An antibody Fv against a cyclic nucleotide-binding domain protein

Our target is a cyclic nucleotide-binding domain-containing protein from Verrucomicrobiales, and the sequence we work with may be just one domain of it.

Here is the target: MQDVLELCHGIETVTFDTGDVLLPEGGKTGLLYVLVSGAVDVIKGETPITTIRDPGAIFGEISLLLDGPHPASVEAVEPTTCHVIRTGKDYLLSHPGLSLAVSELLAARLKGMIAYLADMKAQYADRKDHLGMVDELLLDLAHRVPKR

And here is the starting antibody Fv: VH: EVQLVESGAEVKKPGASVKVSCKASGYSFTSYLIHWVRQAPGQRLEWMGWILPRSGKAKYSQKFQDRVTITRDTSASTAYMELSSLRSEDTAIYYCARFMRLGVDDDGEFVRDGEDYWGQGTLVTVSS VL: QSALTQPASVSGSPGQSITISCTGTSSDVEDLKYVSWFQQHPGKAPKLMLYDVSKRPSGVSSRFSGSKSGNTASLTISGLQAEDEADYYCSSRTSNGDYVFGGGTKLTVL

Co-folded model of the target and the binder:
């Protein structure tokens, strides 16, 4: 298990207060963050999706890796300190340890999502209507491969 | 236009409670903290606390934490501050405010987002 | 007992420059990086004059400037005018996320 914070030795840190915006939905800031302390909410539109509290958590990677706008806002919900990588993609290209950590994080997230959908499938297995879509969604997500 | 409109002046007796409302308009109510700041006559500004309207999480000044409760109603875009066990020292103007927050622009530079806005103030008088 | 200390009053004549200090008195406010200054005329809500030590909101005169040295922030008003007579408050954030105001400074224009 790789300690992401050890990989961030020497990287700039920034402190945010509650309510500060780390990533705006729809923006293309080029920033990558690694959480040192505190907590942030991930927000889509007006809907809070999740709270990130774990030191070493990485965010901003989706926009960076896919070269698109931030899919959600990230806002501090308490005093929060993050490592800030301002040349995100170029930094990842020249720092294979951190790139591997990002890949491992994404793999862990995918594994968790598959497990969650499998649990939903088991919980709703005898329903026929729209909940039968869980089987189809699980198969689609588990086998979906980006074509290039 | 961003506006914060507070409820009207109140006269209370010692030991009672007061609840001041702050109705926000002109922006997404859940996007900014609402702060409560009071000022006794001839005295300094005192920060009482804030609420994060999206979650309803509040933080209180250590001085007031035993007596203040800050809440909100997101469907009404309104924040509330309730102060209990009133004393004559609690006679003050009570402001709600929305302060700037730190944000990030498309150049990756940290910039302040928004402006500061203050309610008109609510006079609460505590007298026997 | 404020975490931010200001002089109780300062005075100056029209056209002069004056400076109001704001000193952090505890480790809780050692990060004066985000100091704000508010102007308050009698009977009115405070108005933001400076934020982040030295930045001016839109519509605030360039006569208002700010600086920081060590644990002391300063508001300087150049070309003093009669309408500058008001109370001035500094504010900052503590390390635990609280907000604090200084005791205030009454500016008198003679």
């Amino acid at each position: 298990m790789q300690d992401v914070l050890e990989l961030c030795h020497g990287i700039e840190t920034v402190t945010f207060d509650t309510g500060d915006v780390l990533l705006p939905e729809g923006g293309k800031t080029g920033l990558l963050y690694v959480l040192v302390s505190g907590a942030v909410d991930v927000i889509k539109g007006e809907t809070p999706i999740t709270t990130i509290r774990d030191p070493g958590a990485i965010f901003g990677e989706i926009s960076l890796l896919l070269d698109g706008p931030h899919p959600a806002s990230v806002e501090a919900v308490e005093p929060t300190t993050c490592h800030v990588i301002r040349t995100g993609k170029d930094y990842l290209l020249s720092h294979p340890g951190l790139s591997l950590a990002v890949s491992e994080l994404l793999a862990a997230r995918l594994k968790g999502m598959i497990a969650y959908l499998a649990d939903m499938k088991a919980q709703y297995a005898d329903r026929k209507d729209h909940l039968g879509m869980v089987d189809e969604l699980l198969l689609d997500l588990a086998h979906r491969v980006p074509k290039r | 236009e961003v506006q914060l409109v507070e409820s009207g002046a109140e006269v209370k007796k010692p030991g009672a409670s007061v609840k001041v409302s702050c109705k926000a308009s002109g922006y997404s109510f859940t996007s900014y903290l609402i702060h409560w700041v009071r000022q006794a006559p001839g005295q300094r500004l005192e920060w009482m606390g804030w609420i994060l309207p999206r979650s309803g999480k509040a933080k209180y000044s250590q001085k007031f934490q035993d007596r203040v409760t800050i809440t909100r109603d997101t469907s009404a875009s309104t924040a509330y501050m309730e102060l209990s066990s009133l004393r004559s020292e609690d006679t003050a103007i009570y402001y709600c405010a929305r302060f700037m927050r730190l944000g990030v622009d498309d150049d990756g530079e940290f910039v302040r987002d928004g402006e500061d806005y203050w309610g008109q103030g609510t006079l609460v008088t505590v007298s026997s | 007992q404020s975490a931010l200390t200001q002089p109780a009053s300062v005075s100056g004549s029209p056209g002069q420059s004056i400076t109001i200090s704001c000193t952090g008195t505890s480790s809780d406010v050692e990060d004066l990086k985000y100091v704000s200054w508010f102007q308050q005329h009698p009977g009115k809500a405070p108005k933001l004059m400076l934020y982040d030590v030295s930045k001016r909101p839109s519509g605030v005169s360039s006569r208002f400037s700010g600086s920081k040295s060590g644990n002391t922030a300063s508001l300087t008003i150049s070309g003093l005018q009669a309408e500058d007579e008001a109370d001035y408050y500094c504010s900052s954030r503590t390390s635990n996320g609280d907000y604090v105001f200084g005791g205030g400074t009454k500016l008198t224009v003679l």

The site is a patch of strands and loops. I call the antibody's heavy and light chains HC and LC, residues without either label belong to the target, and numbering runs sequentially along each chain. Every structure and outcome you will meet is computed, and none has been checked by experiment.

At the outset, HC CDR3 lies along the stretch from Phe16 to Leu22 and reaches over to Thr29, Leu31 and Arg86. HC CDR1 and CDR2 meet Thr18, Ile43, Glu46, Pro48, Glu75 and Val77, while LC CDR3 meets Asp17. Each mutant carries one swap and is compared with the best design so far, which I call the template.

Mutant 1. Glycine in place of LC Glu30 has essentially no effect on predicted binding. This position is in CDR1, and neither residue makes a lasting contact with the target. Removing the negative charge therefore seems to cost the interface nothing, and the starting design remains our template.

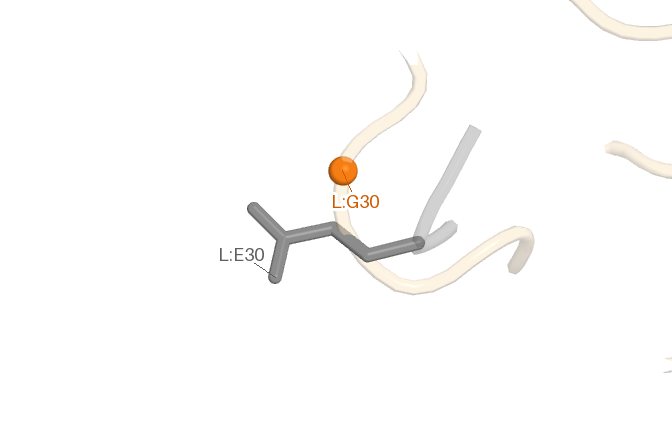
Glycine in place of LC Glu30, with no target residue near enough to draw; in these close-ups the old side chain is gray, the new one orange and the target's residues blue. Throughout, dashed lines are the polar contacts of just the one model drawn; some don't hold up in repeat predictions, and the text doesn't count them.

Mutant 2. On a quick pass, serine in place of HC Asp106 looks neutral for predicted binding. The aspartate, in CDR3, hydrogen-bonds to the backbone of Lys28, whereas the shorter serine only grazes that residue. Meanwhile, HC Phe110 picks up contact with Tyr33. Either the hydrogen bond is worth little or the new packing offsets it. We keep the template.

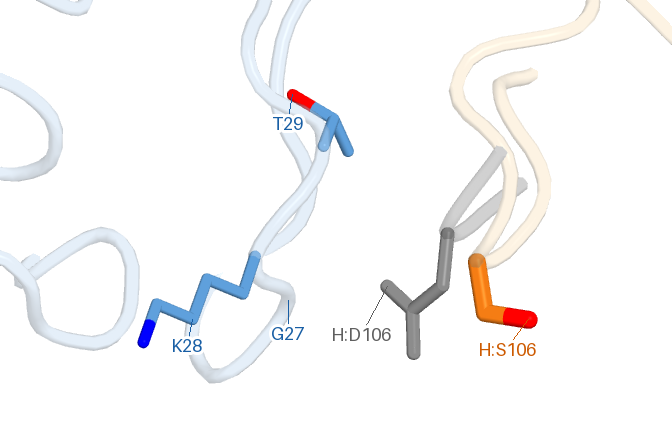
Serine in place of HC Asp106, shown with the target's Gly27, Lys28 and Thr29.

Mutant 3. Judged against the template, serine in place of HC Gly103 is predicted to bind better. Both residues merely brush Val21, so the contacts do not explain the gain. One possibility is that serine, with less backbone freedom than glycine, steadies CDR3 right beside HC Leu102, whose backbone pairs with the target's. This mutant becomes the template.

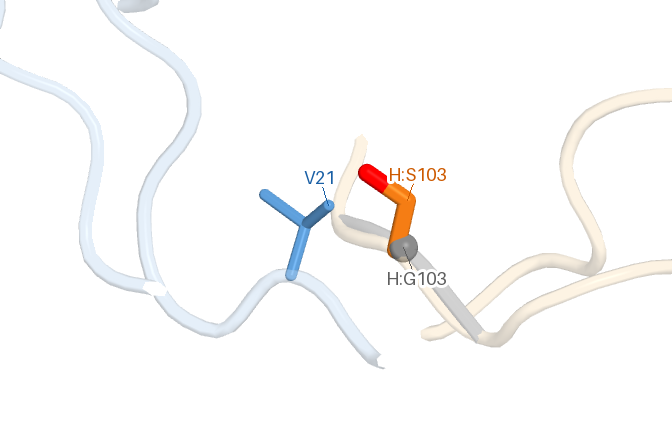
Serine in place of HC Gly103, next to the target's Val21.

Mutant 4. Histidine in place of LC Arg93 gives a worse binder in the model. The arginine reaches from CDR3 to lie against Asp17 and form a salt bridge with it. Histidine manages a hydrogen bond to the same aspartate, but it is shorter and mostly uncharged at neutral pH. I infer that Asp17 is better served by a long, positive partner, and the arginine stays.

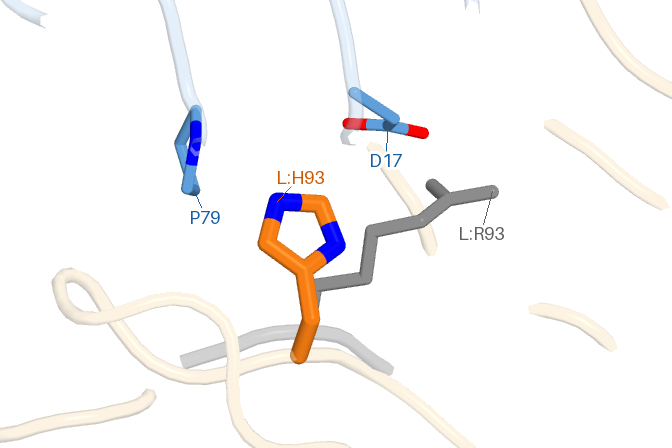
Histidine in place of LC Arg93, with the old binder laid onto the new pose and the target's Asp17 and Pro79 drawn.

Mutant 5. For glutamate in place of HC Val104, the predicted effect on binding is unfavorable. The valine, in CDR3, rests against Thr29 and Leu31. Glutamate gives that up for a salt bridge with Arg86, and the antibody shifts on the target. In CDR2, HC Arg54 now touches Ser73, HC Ser55 touches Ile43, and HC Lys57 pairs with Asp41. But CDR3 loses the backbone hydrogen bond between HC Leu102 and Val21, along with the bond from HC Asp106 to Lys28. The new charge pairs apparently cannot repay the disturbance to the loop, so we keep valine.

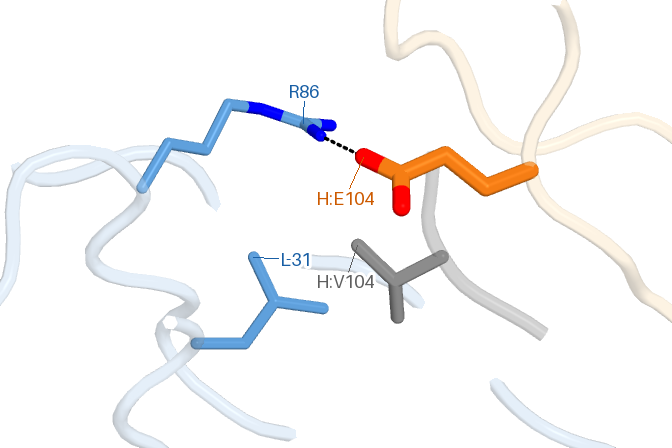
Glutamate in place of HC Val104, with the old binder laid onto the new pose and the target's Leu31 and Arg86 drawn.

Mutant 6. Glycine in place of HC Asp105 weakens predicted binding. Either residue makes only glancing contact with Thr29, so there is no lost interaction to point to. Glycine may leave this part of CDR3 too flexible, though that is an inference. The template is unchanged.

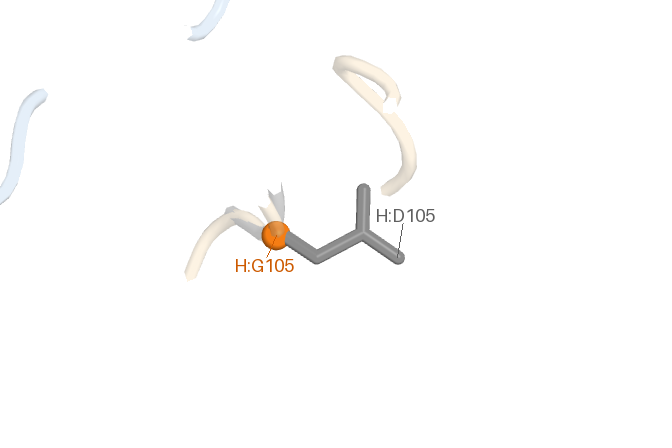
Glycine in place of HC Asp105, with no target residue close enough to be drawn.

Mutant 7. At first look, lysine in place of HC Leu102 seems to help binding in the model. The leucine, in CDR3, sits against Phe16 and Asp20, and its backbone hydrogen-bonds to Asp20 and to the backbone of Val21. Lysine preserves all of this and adds a hydrogen bond to the backbone of Thr15. Its hydrocarbon stem can stand in for leucine while its amino tip reaches a polar partner, which probably accounts for the gain. A positive charge may also sit well near Asp20. This is our new template, carrying HC Lys102 and HC Ser103.

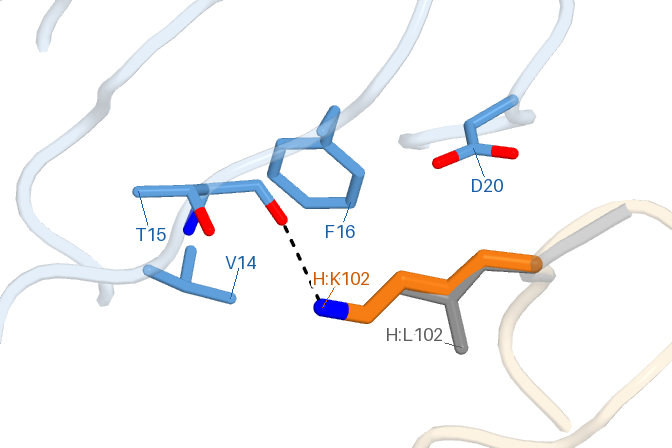
Lysine in place of HC Leu102, shown with the target's Val14, Thr15, Phe16 and Asp20.

Mutant 8. Compared with that template, tyrosine in place of HC Phe110 leaves predicted binding about the same. Both rings, projecting from CDR3, settle against the hydrophobic patch of Val14, Phe16 and Leu31, and the added hydroxyl hydrogen-bonds to Tyr33. Elsewhere, HC Ser103 draws closer to Val21, while HC Arg54 loses its packing with Pro48 and LC Arg93 its packing with Asp17. The gains and losses may simply cancel. Phenylalanine stays.

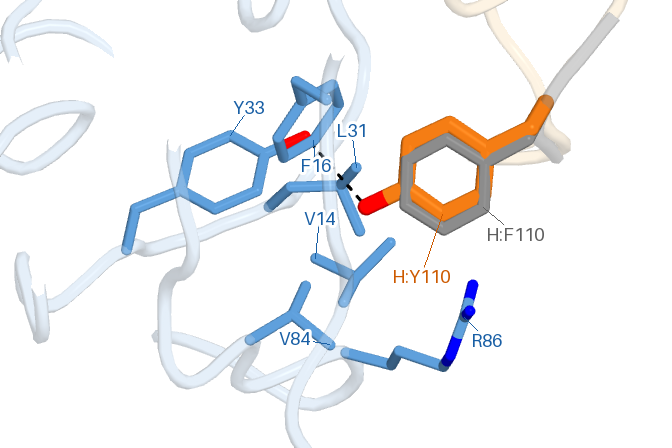
Tyrosine in place of HC Phe110, among the target's Val14, Phe16, Leu31, Tyr33, Val84 and Arg86.

Mutant 9. Serine in place of LC Asn96 brings no real change in computed binding. Although this position is in CDR3, neither side chain holds a contact with the target. We have exchanged one small polar residue for another away from the contact surface, and the template stands.

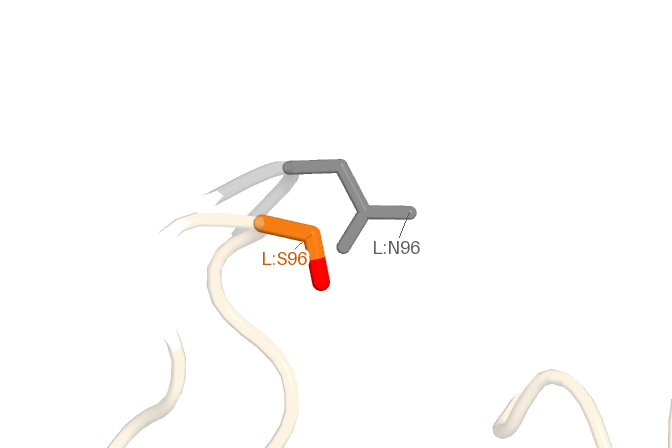
Serine in place of LC Asn96, with no target residue within drawing range.

Mutant 10. For glutamate in place of HC Asp106, the predicted effect on binding is roughly nil. Glutamate keeps the charge but is longer, and it loses the hydrogen bond to the Lys28 backbone, only skimming that residue. Serine lost the same bond with the same outcome, which suggests that the bond contributes little. We carry on with aspartate.

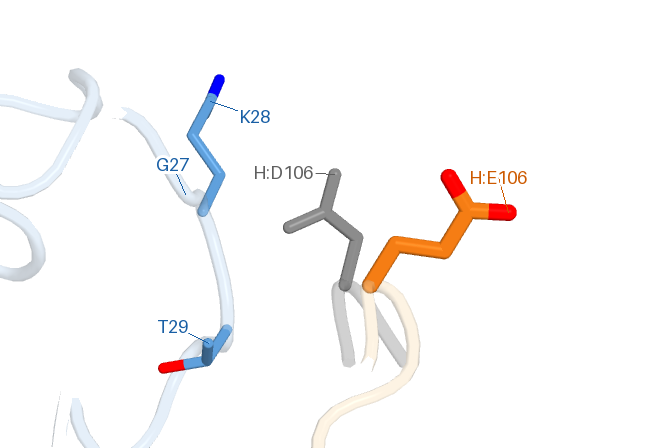
Glutamate in place of HC Asp106, shown with the target's Gly27, Lys28 and Thr29.

Mutant 11. Asparagine in place of HC Asp105 makes no appreciable difference to predicted binding. It has nearly the shape of aspartate without the charge, and it touches Thr29 just as lightly. Set this beside the glycine mutant, and the position seems to benefit from having a side chain, perhaps for the loop's shape, without needing a negative one. The template stays as it is.

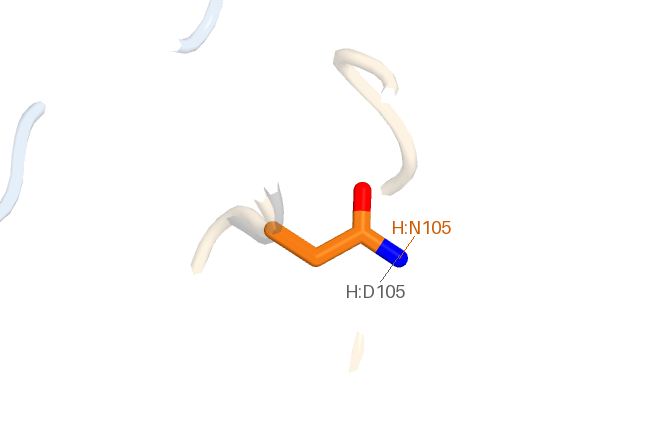
Asparagine in place of HC Asp105, with no target residue near enough to show.

Mutant 12. On a quick look, tyrosine in place of HC Ser55 seems neutral for modelled binding. The serine, in CDR2, has no steady partner on the target. Tyrosine reaches across, lies against Asp41 and Pro48, and hydrogen-bonds to Asp41. So we gain contacts without a predicted benefit, perhaps because taking water away from an exposed carboxylate costs about what the new bond returns. We keep serine.

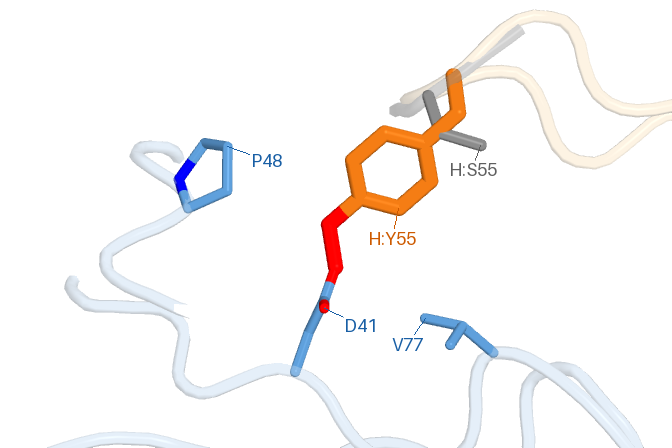
Tyrosine in place of HC Ser55, shown with the target's Asp41, Pro48 and Val77.

Mutant 13. Judged against the template, valine in place of HC Gly108 is predicted to bind far more weakly. The glycine, in CDR3, hydrogen-bonds through its backbone to Arg86. Valine keeps that bond and adds packing with Thr29 and Leu31. HC Phe110 also gains contact with Val84, and HC Arg112 forms a salt bridge with Asp20, while HC Asp106 lets go of Lys28. That lost bond looked dispensable earlier, so the contacts hardly explain so large a drop. I suspect that a branched side chain crowds the loop or strains its backbone. Glycine stays.

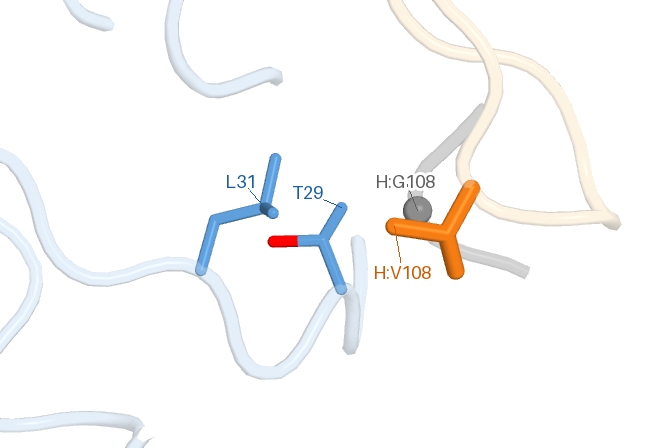
Valine in place of HC Gly108, beside the target's Thr29 and Leu31.

Mutant 14. Asparagine in place of HC Gly108 makes a much worse binder in the prediction. It too retains the backbone bond to Arg86. It adds hydrogen bonds to the backbones of Thr29 and Arg86 and leans on Leu31, and HC Phe110 again reaches Val84. A polar and a nonpolar side chain have now both added contacts and both fared badly. The likeliest reading is that the loop needs glycine's small size or its unusual backbone angles here, and we keep it.

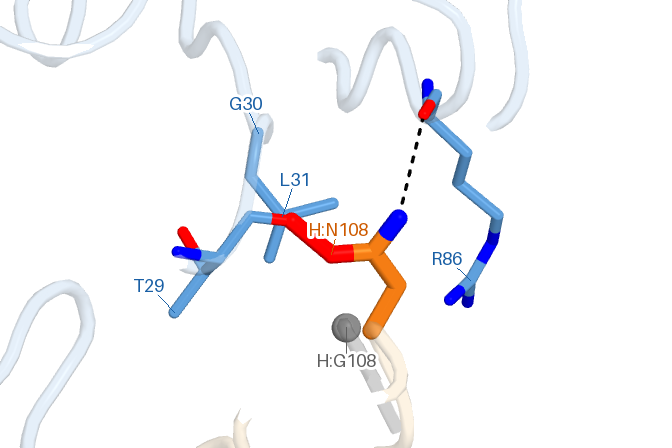
Asparagine in place of HC Gly108, shown with the target's Thr29, Gly30, Leu31 and Arg86.

Mutant 15. For histidine in place of HC Lys102, the computed effect on binding is unfavorable. The backbone bonds to Asp20 and Val21 survive, the ring sits against Asp20 and hydrogen-bonds to it, and HC Ser103 gains packing with Val21. What disappears is lysine's bond to the Thr15 backbone and its contact with Phe16. Of the residues tried here, only lysine engages both Phe16 and Thr15, which may be why it does best. It remains in the template.

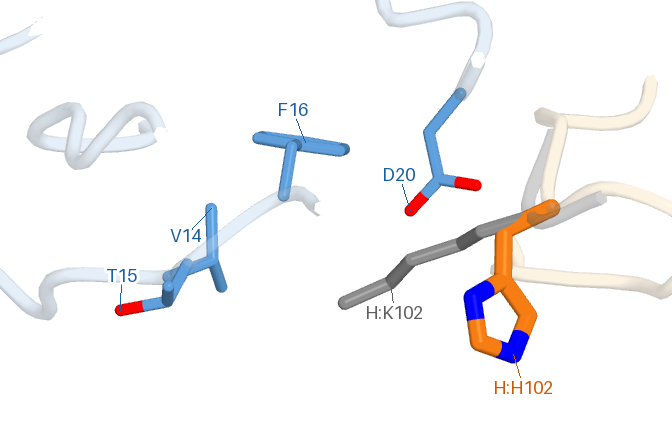
Histidine in place of HC Lys102, shown with the target's Val14, Thr15, Phe16 and Asp20.

Mutant 16. Alanine in place of HC Leu33 weakens predicted binding. The leucine, in CDR1, presses against Thr18, as does HC Trp50. Alanine is too short to maintain that contact and probably leaves a gap beside the threonine. We retain leucine.

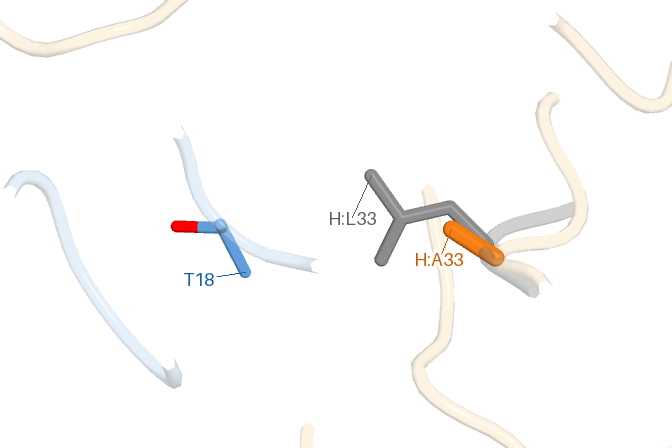
Alanine in place of HC Leu33, next to the target's Thr18.

Mutant 17. At first pass, lysine in place of HC Arg54 seems to hurt modelled binding. The arginine, in CDR2, lies across Ile43 and Pro48 and forms a salt bridge with Glu75. Lysine holds on to Ile43 alone, and HC Thr30 also loses its hydrogen bond to Glu46. The charge is unchanged, so the difference probably lies in the reach and flat shape of arginine's guanidinium group. Arginine stays.

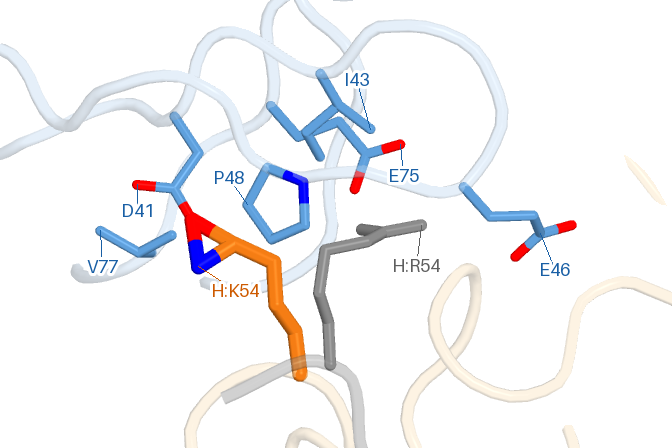
Lysine in place of HC Arg54, among the target's Asp41, Ile43, Glu46, Pro48, Glu75 and Val77.

The best design overall is therefore mutant 7, with serine in place of HC Gly103 and lysine in place of HC Leu102. It is predicted to bind far better than the starting antibody, and its interface is modelled with confidence. That model also shows HC Lys57 pairing with Glu78 and LC Tyr34 hydrogen-bonding to Thr15.

Here is its sequence: VH: EVQLVESGAEVKKPGASVKVSCKASGYSFTSYLIHWVRQAPGQRLEWMGWILPRSGKAKYSQKFQDRVTITRDTSASTAYMELSSLRSEDTAIYYCARFMRKSVDDDGEFVRDGEDYWGQGTLVTVSS VL: QSALTQPASVSGSPGQSITISCTGTSSDVEDLKYVSWFQQHPGKAPKLMLYDVSKRPSGVSSRFSGSKSGNTASLTISGLQAEDEADYYCSSRTSNGDYVFGGGTKLTVL

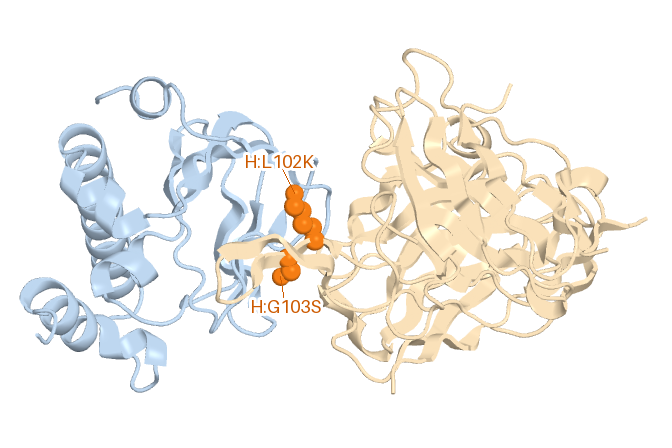
The whole final complex, with the target in pale blue, the binder in pale orange and the side chains that differ from the start as orange spheres.

So what does this target want from a binder? The predictions favor an HC CDR3 whose backbone pairs with Val21, with lysine at HC 102 spanning Phe16 to reach Thr15, and serine over glycine at HC 103. They favor valine over glutamate at HC 104, against Thr29 and Leu31, and glycine at HC 108. At HC 110, either phenylalanine or tyrosine can cover Val14, Phe16 and Leu31. Around that loop, they favor the bulk of leucine at HC 33 against Thr18, and arginine at both HC 54 and LC 93, facing Glu75 and Asp17 respectively.

The swaps tried at LC 30, LC 96, HC 55 and HC 106 make little predicted difference. The models argue against a side chain at HC 108, glycine at HC 105, an acid at HC 104, alanine at HC 33, histidine at HC 102 or LC 93, and lysine at HC 54. Extra contacts alone do not earn a better prediction here, and they seem to pay only when CDR3 keeps its fit against the target.